# A nanobody against a DUF1934 protein

The site on this DUF1934 domain-containing protein from the Terrabacteria group posed a problem of mixed chemistry. Its strands carried mostly nonpolar and aromatic side chains, with polar and charged groups among and around them. A binder had to cover the oily surface without stranding those groups away from water.

Target sequence: MKKQIQIHFSLGQINGSSTLFNVDGFVEEHVHFKRIIFVEPSDDNAKTVIDIYDDNRVIINRFGKIHTKMVYILNEETLATLKTDFGYEVSMSNYTHELRIESNLLAITYQTLSDKEQGGHHKLLITWEK

Starting nanobody (VHH): QVQLVESGGGLVQPGGSLRLSCAASGFTLSNYVVNWYRQVPGQGLEWVTSIDIDGDTKYADSVKGRFTVSRDNPKSTVSLQMNSLKPEDTGVYYCMAFPPHLLAKAHWGQGTQVTVSS

A model of the two together, with the target as the first chain:
């Protein structure tokens, strides 16, 4: 069952730009995961689907002109995948340093291979409410 | 100001060579996956080649062995060496760059014309 929610999205980098927006979206409760769905208020109109599993694995799929899939598992190296509409795909390692999951909050500190070369981290904070 | 600008296109005979350049200004290209696409007359965009942030490359089957992509991060440029050109390589060549992160967005150049004709 989908429930309508208001989502507060923050993604920032140390020494870099950050992206902040508020948007209406939906939460679905499934047997083994919670799913959060929203469409970004940007020209790309990217749809984002966040699956938060009972075992604390988090998968984020962003369906924009670039399709991005991120897998987050605390203190593990995982795969980040980016695809274009025209058949190109790139993958790189991702490492999750911090992962906090609460009933209305998801916070992730992570680093891709690109970020390691620059000495930075991403901080993702998503909160939601009815 | 964020820009990608292609250069190096022109008219060449079959079997000839061209070297395209894609120059970035207003941002650091070293953190970007860079792609070459081409627009063939009467058809949609076709992916040609890509080079990632580590310098790893991928090529479309139609250009493998003939095209070589390379990057020069200090100069914020990517080059496409095109050898053994064929009439079917004719088109407008675009570079496109995107960062390898969750909110990736594509940046497109305006294109450079390549014409392979007798």
């Amino acid at each position: 069952m989908k429930k309508q929610i208001q989502i507060h999205f923050s993604l920032g980098q140390i020494n870099g730009s950050s992206t902040l927006f508020n948007v209406d979206g939906f939460v679905e409760e499934h047997v083994h995961f919670k799913r959060i769905i929203f469409v970004e208020p940007s020209d790309d109109n990217a749809k984002t689907v966040i699956d938060i599993y009972d075992d604390n694995r988090v998968i984020i799929n962003r369906f924009g002109k670039i399709h991005t899939k991120m897998v987050y598992i605390l203190n593990e190296e995982t795969l980040a995948t980016l695809k274009t509409d025209f058949g190109y795909e790139v993958s790189m390692s991702n490492y999750t340093h911090e992962l906090r999951i609460e009933s209305n909050l998801l916070a992730i500190t992570y680093q891709t291979l690109s970020d390691k070369e620059q000495g930075g981290h991403h901080k993702l904070l998503i909160t939601w409410e009815k | 100001q964020v820009q990608l600008v292609e250069s190096g296109g022109g008219l060449v005979q079959p079997g000839g060579s061209l070297r395209l350049s894609c120059a970035a200004s207003g941002f650091t290209l070293s953190n970007y996956v860079v792609n070459w696409y081409r627009q063939v007359p009467g058809q949609g965009l076709e992916w040609v080649t890509s080079i990632d942030i580590d310098g790893d490359t991928k090529y479309a089957d139609s250009v493998k062995g003939r095209f070589t992509v390379s990057r020069d991060n200090p100069k914020s440029t990517v080059s496409l060496q095109m050898n053994s050109l064929k009439p079917e390589d004719t088109g407008v060549y675009y570079c496109m760059a995107f960062p390898p992160h969750l909110l990736a967005k594509a940046h497109w150049g305006q294109g450079t014309q390549v014409t392979v004709s007798s």

All structures and changes in binding came from computation, not experiment. Residues are numbered sequentially along each chain, without an antibody numbering scheme.

## CDR3 and the strand surface

The first design, F98R, was flagged for a large predicted loss of affinity against the starting nanobody. Binder F98 had rested on target I66, L82, T84, Y88 and V90, whereas the arginine variant found no reliable pose. This largely nonpolar patch probably could not compensate a buried charge.

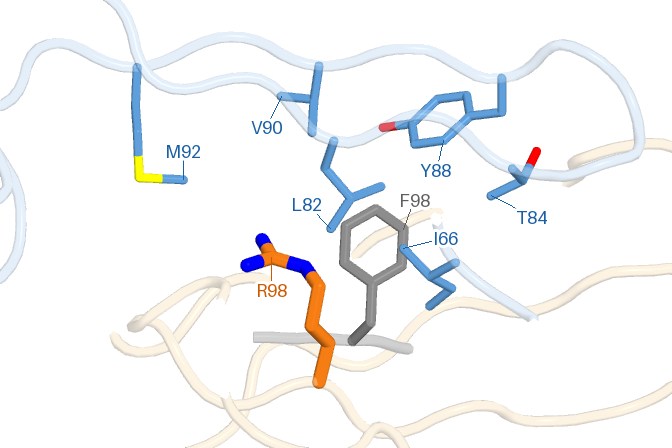
F98R beside target I66, L82, T84, Y88 and V90, with the old side chain gray, the new one orange and target residues blue. These views use one predicted model apiece and draw its polar contacts as dashes; the description keeps to bonds found in a majority of the models.

Next came P99R, which improved predicted binding. The proline had only grazed target L82; arginine hydrogen-bonded to target Q13, and binder H101 gained contact with target L11. A long polar side chain apparently reached a partner that proline could not. This design became the current lead.

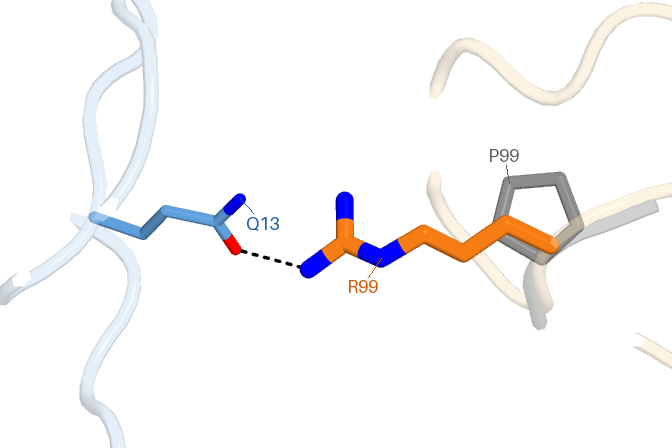
P99R with target Q13.

In simulations, V33M/M96W/P100W/A104T bound far less favorably than the current lead. The original residues had touched target Y88, T84, L82/M92 and R62/I66, respectively, and no dependable pose survived their replacement. All four swaps added bulk, suggesting crowding, but none could be blamed individually.

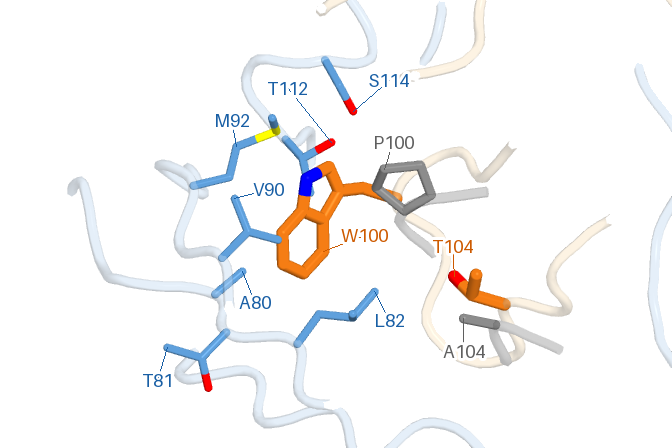
P100W and A104T near target L82, V90 and M92.

With N35H/S50R/F98W/L103Y, the modelled binder held the target far less firmly. Binder N35 and S50 had bordered target Y88, F98 had covered its nonpolar patch, and L103 had lain against target F9, L11, T19 and R62. Larger side chains may have overfilled these spaces, although the lack of a credible pose left the cause open.

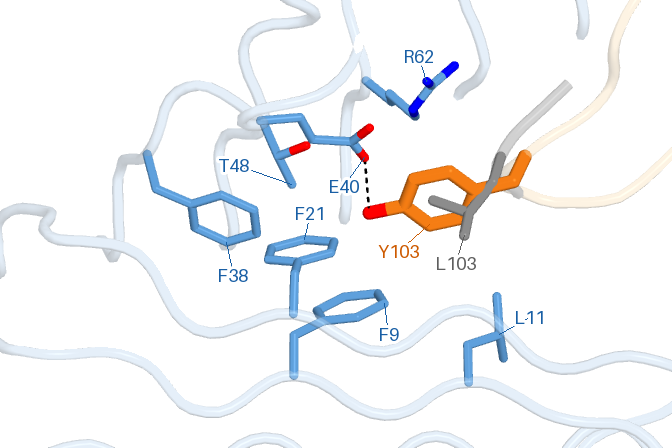
L103Y amid target F9, L11, E40 and R62.

The binder carrying P100N greatly underperformed the current lead in predicted binding. Asparagine kept proline's contacts with target L82 and M92, and the backbone of binder L102 even gained a hydrogen bond to target T68. Contacts alone did not explain the loss. Plausibly, the amide suited these oily neighbors poorly, or the loop needed proline's rigidity.

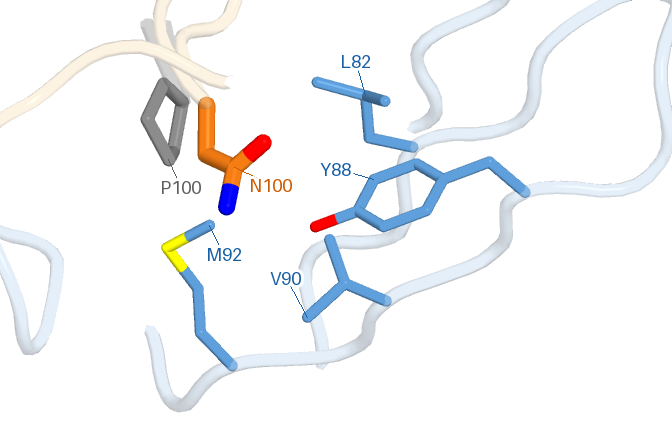
P100N beside target L82 and M92.

## The CDR3 backbone

A106P was predicted to be an affinity-enhancing swap. Alanine had touched target I66, while proline met both I66 and K65. Its ring supplied more nonpolar surface and may have steadied the loop by restricting backbone rotation. The swap joined P99R in the current lead.

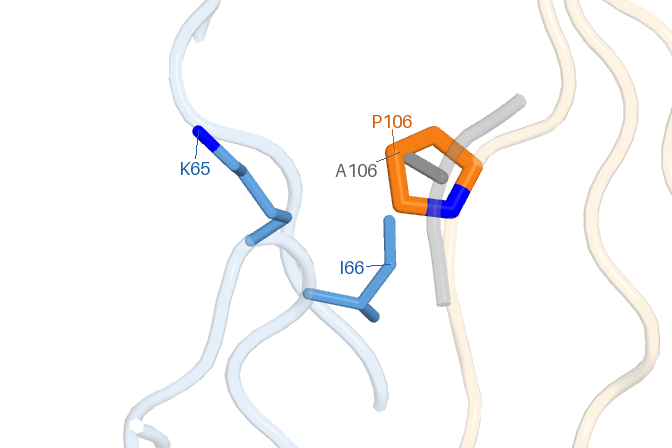
A106P against target K65 and I66.

P100G drew a flag for a large computed affinity loss. Glycine removed the ring that had lain on target L82 and M92, and no trustworthy pose emerged. Together with the asparagine result, this suggested that position 100 needed a compact, nonpolar, stiffening residue.

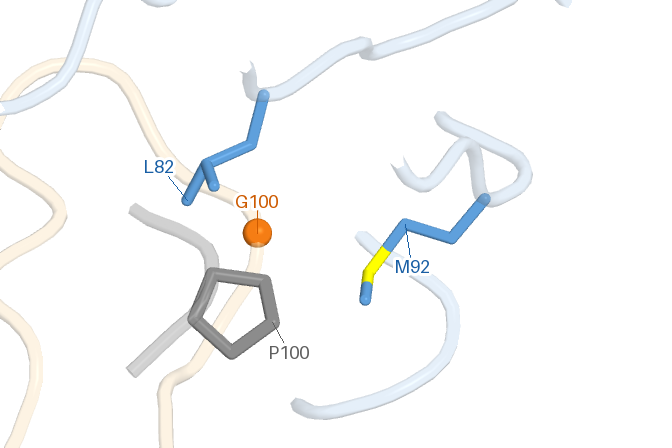
P100G near target L82 and M92.

## The helical edge and the rim

N31R/V34M/I53T/H101A improved predicted binding. Binder R31 settled against target Q118, which asparagine had only brushed. Position 34 made no lasting target contact before or after, T53 gave up isoleucine's contact with target S114, and A101, like histidine, touched the target only lightly.

Elsewhere, binder R99 formed a salt bridge with target D115, W47 replaced L45 against target F86, and F98 lost contact with target Y88. The smaller residue at 101 may have made room for the charge pair, but no swap was isolated. All four passed into the current lead.

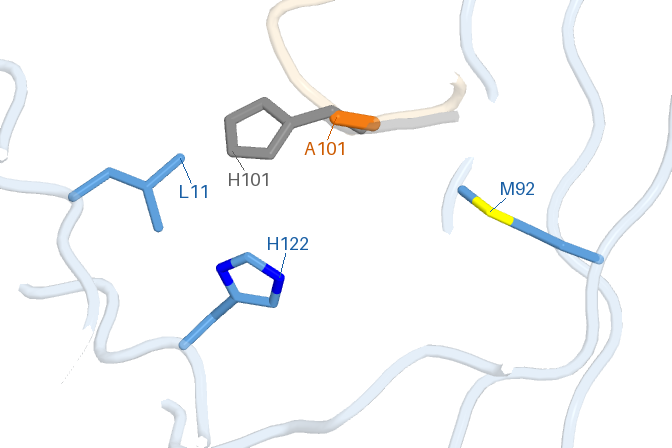
H101A near target L11, M92 and H122.

In simulations, R31S bound about as favorably as the current lead. Serine merely skimmed target S114 and Q118, so arginine's closer contact with Q118 evidently contributed little. The current lead retained R31.

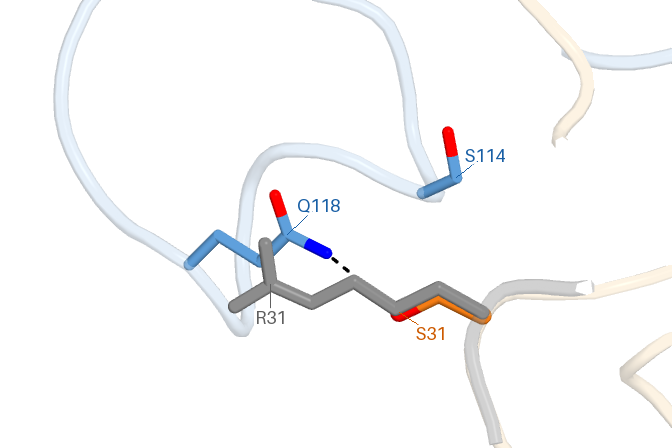
R31S beside target S114 and Q118.

With P106L, the binder's predicted hold was far weaker. Proline by then lay against target K65 alone, while leucine reached both K65 and I66. Since proline had outdone both a smaller and a larger nonpolar residue, its backbone constraint probably mattered more than contact area.

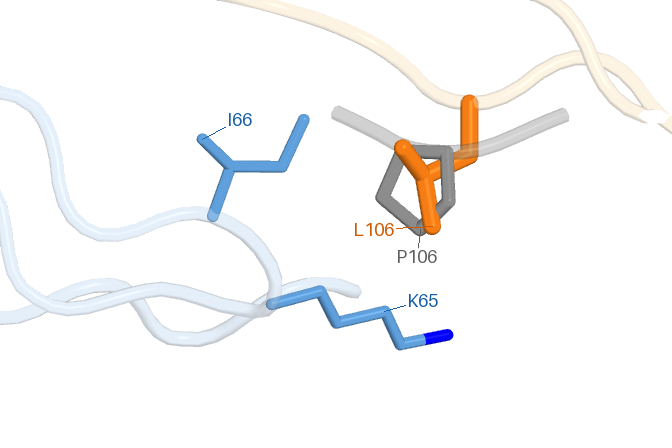
P106L against target K65 and I66.

## The neighborhoods of target F9 and Y88

The design carrying R31P/K58D/R99L/L103Y fell far below the current lead in computed binding. Binder P31 left target Q118 and barely reached E117, while D58 stayed on target Y88. Y103 kept leucine's contacts and added a hydrogen bond to target E40. However, L99 could not pair with target D115, and the backbone of binder A104 lost its hydrogen bond to target R62. Those two losses offered a plausible, unproven explanation.

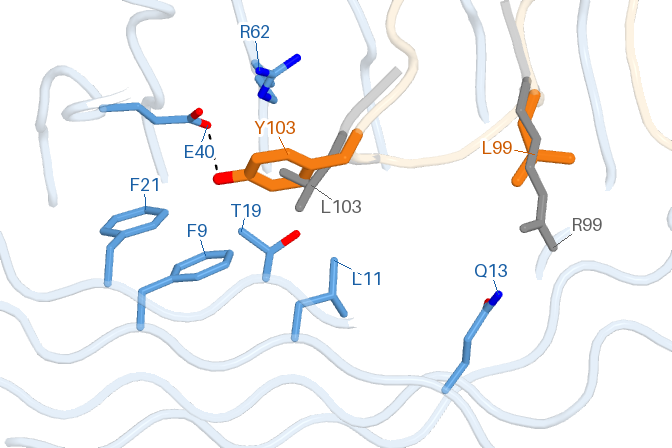
L103Y and R99L with target F9, L11, Q13, E40 and R62.

V33M/S50L/K58M/L103Y was affinity-reducing in the model. Binder M33 kept target Y88 but lost V90, while L50 and M58 extended from Y88 onto target F86. Y103 again bonded to target E40, and binder D52 gained a hydrogen bond to Y88. Yet binder Y37 left F86, F98 left V90, and the salt bridge from R99 disappeared. The new contacts seemingly did not repay the disturbance to established ones.

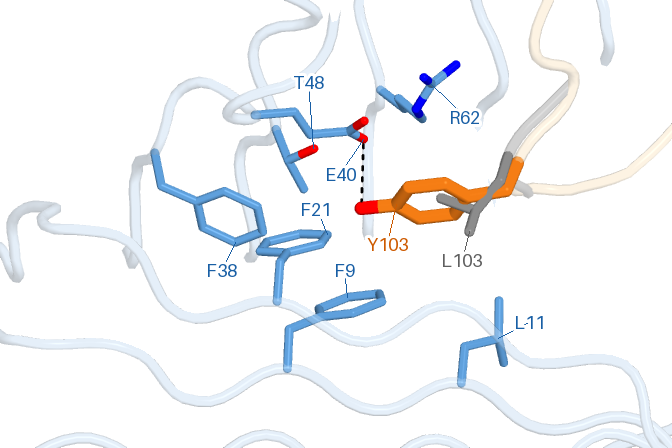
L103Y among target F9, L11, F21, E40 and R62.

S50N was flagged for a predicted loss of affinity. Asparagine preserved serine's contact with target Y88 and added a hydrogen bond to it, so the contacts gave no clear reason. Stripping water from the larger amide may have cost more than the bond returned.

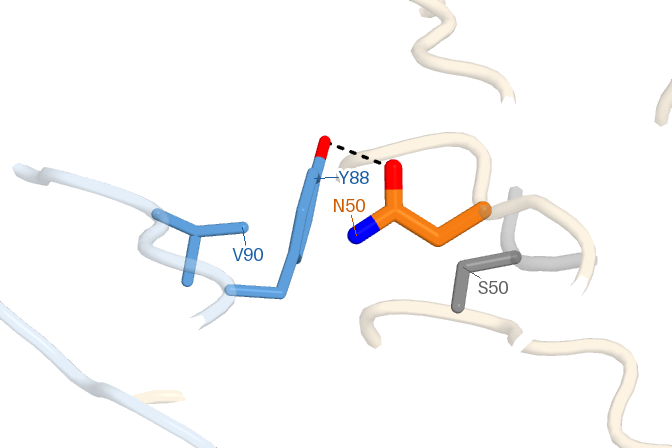
S50N beside target Y88 and V90.

V33N/N35S/S50G/L102M greatly worsened predicted binding. The first three positions had adjoined target Y88, and binder L102 had rested on target I60 and M70. No convincing pose remained. Thinner nonpolar cover around Y88 or the loss of leucine's branched shape could have contributed.

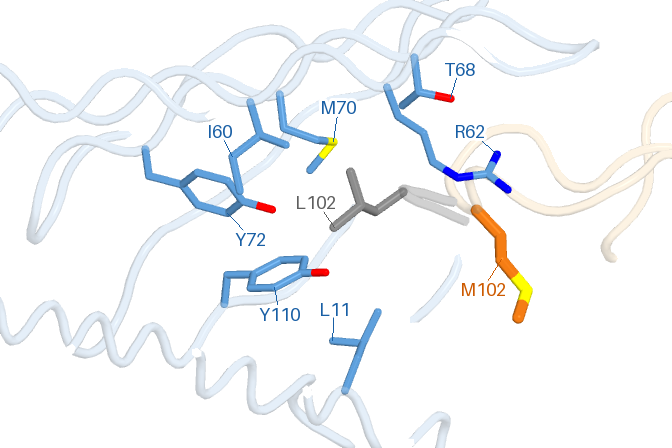
L102M, laid onto the earlier design's pose, near target I60, M70 and Y72.

## The CDR3 tip and the CDR2 support

In simulations, A101L bound far less favorably than the current lead. Alanine had only grazed target T68, L82 and M92, whereas leucine pressed on target H122. Binder F98 traded target V90 for Y88, P100 lost target L82, and K58 lost Y88. The extra bulk appeared to unseat neighboring residues, consistent with the earlier gain when histidine gave way to alanine alongside other swaps.

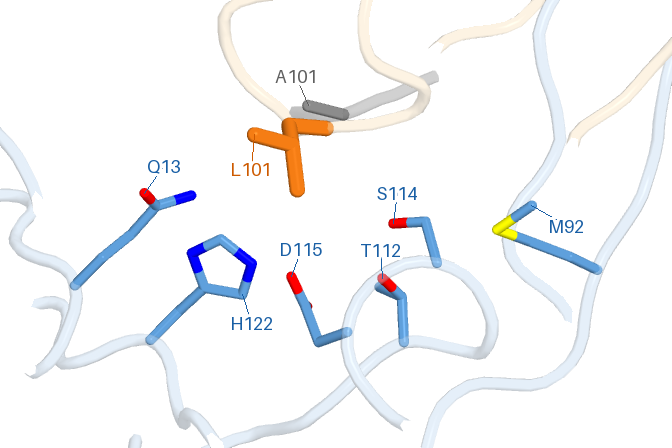
A101L near target M92, D115 and H122.

With I51L, the modelled binder held the target less firmly. Both isomers barely reached target Y88, and the only new contact joined binder R31 to target E117. These contacts did not account for the decline, which may have reflected altered packing within the nanobody.

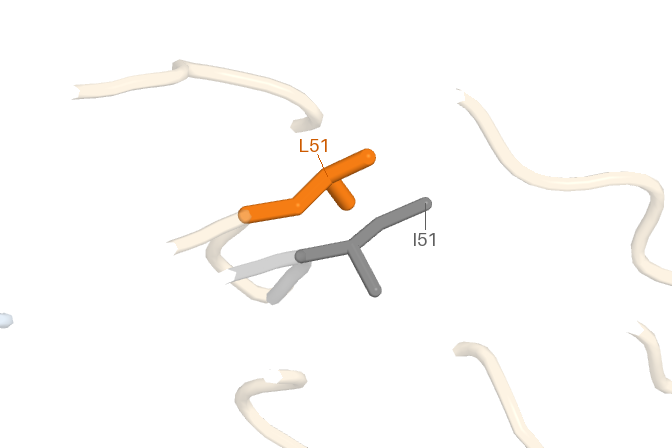
I51L, with no target residue close enough to be drawn.

The binder carrying L102I greatly underperformed the current lead in predicted binding. Leucine had sat on target I60 and M70, but isoleucine only brushed target T68 and Y110, and the pose shifted. Binder F98 exchanged target V90 for Y88, P100 lost target L82, and L103 lost target R62. Moving the branch closer to the backbone apparently spoiled the fit of the whole loop.

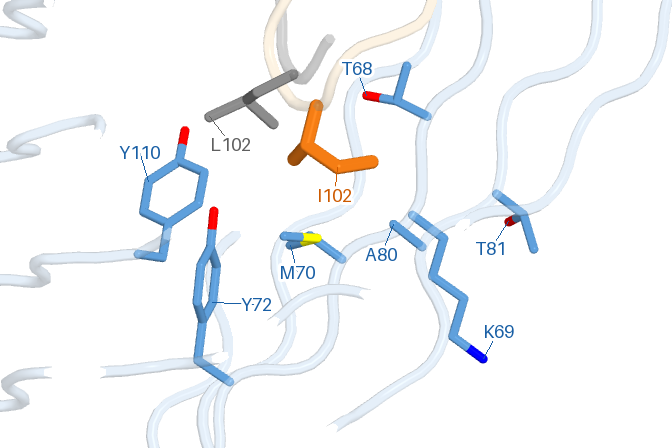
L102I near target T68, M70 and Y110.

## What the site asked of a binder

The best design combined N31R/V34M/I53T/P99R/H101A/A106P. It had a confidently modelled interface and was predicted to bind far better than the starting nanobody.

Final sequence: QVQLVESGGGLVQPGGSLRLSCAASGFTLSRYVMNWYRQVPGQGLEWVTSIDTDGDTKYADSVKGRFTVSRDNPKSTVSLQMNSLKPEDTGVYYCMAFRPALLAKPHWGQGTQVTVSS

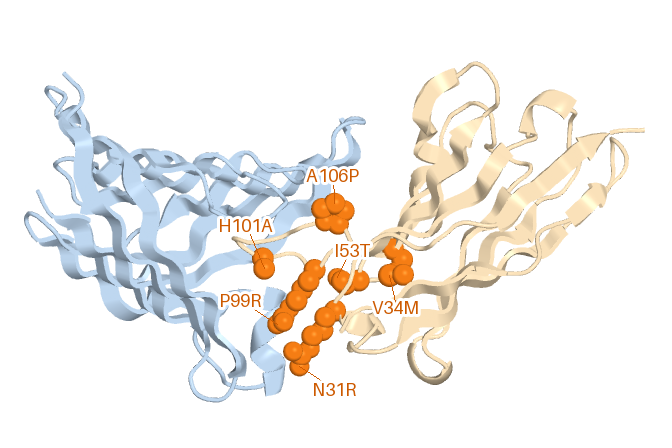
The final complex, with the target pale blue, the binder pale orange and side chains that differ from the start as orange spheres.

The predictions favored a closely fitted, mostly nonpolar CDR3. Its core was an aromatic F98 on target I66, L82, T84 and V90, with leucines at 102 on target I60 and M70 and at 103 on target F9, L11 and T19. Prolines were preferred at 100 and 106, and a small residue at 101. Polar anchoring came from binder R99 to target D115 and from the A104 backbone to target R62.

Outside CDR3, binder V33, S50 and K58 covered target Y88, while the aromatic Y37 and W47 met target F86. Position 31 accepted either arginine or serine.

The predictions argued against a positive charge at 98, replacing either proline, enlarging 50 or 101, and even exchanging isomers at 51 or 102. Tyrosine at 103 appeared only in designs that fared worse, but was never tried alone. Added contacts and hydrogen bonds were repeatedly insufficient, and the safer course appeared to be preserving the shape and seating of CDR3.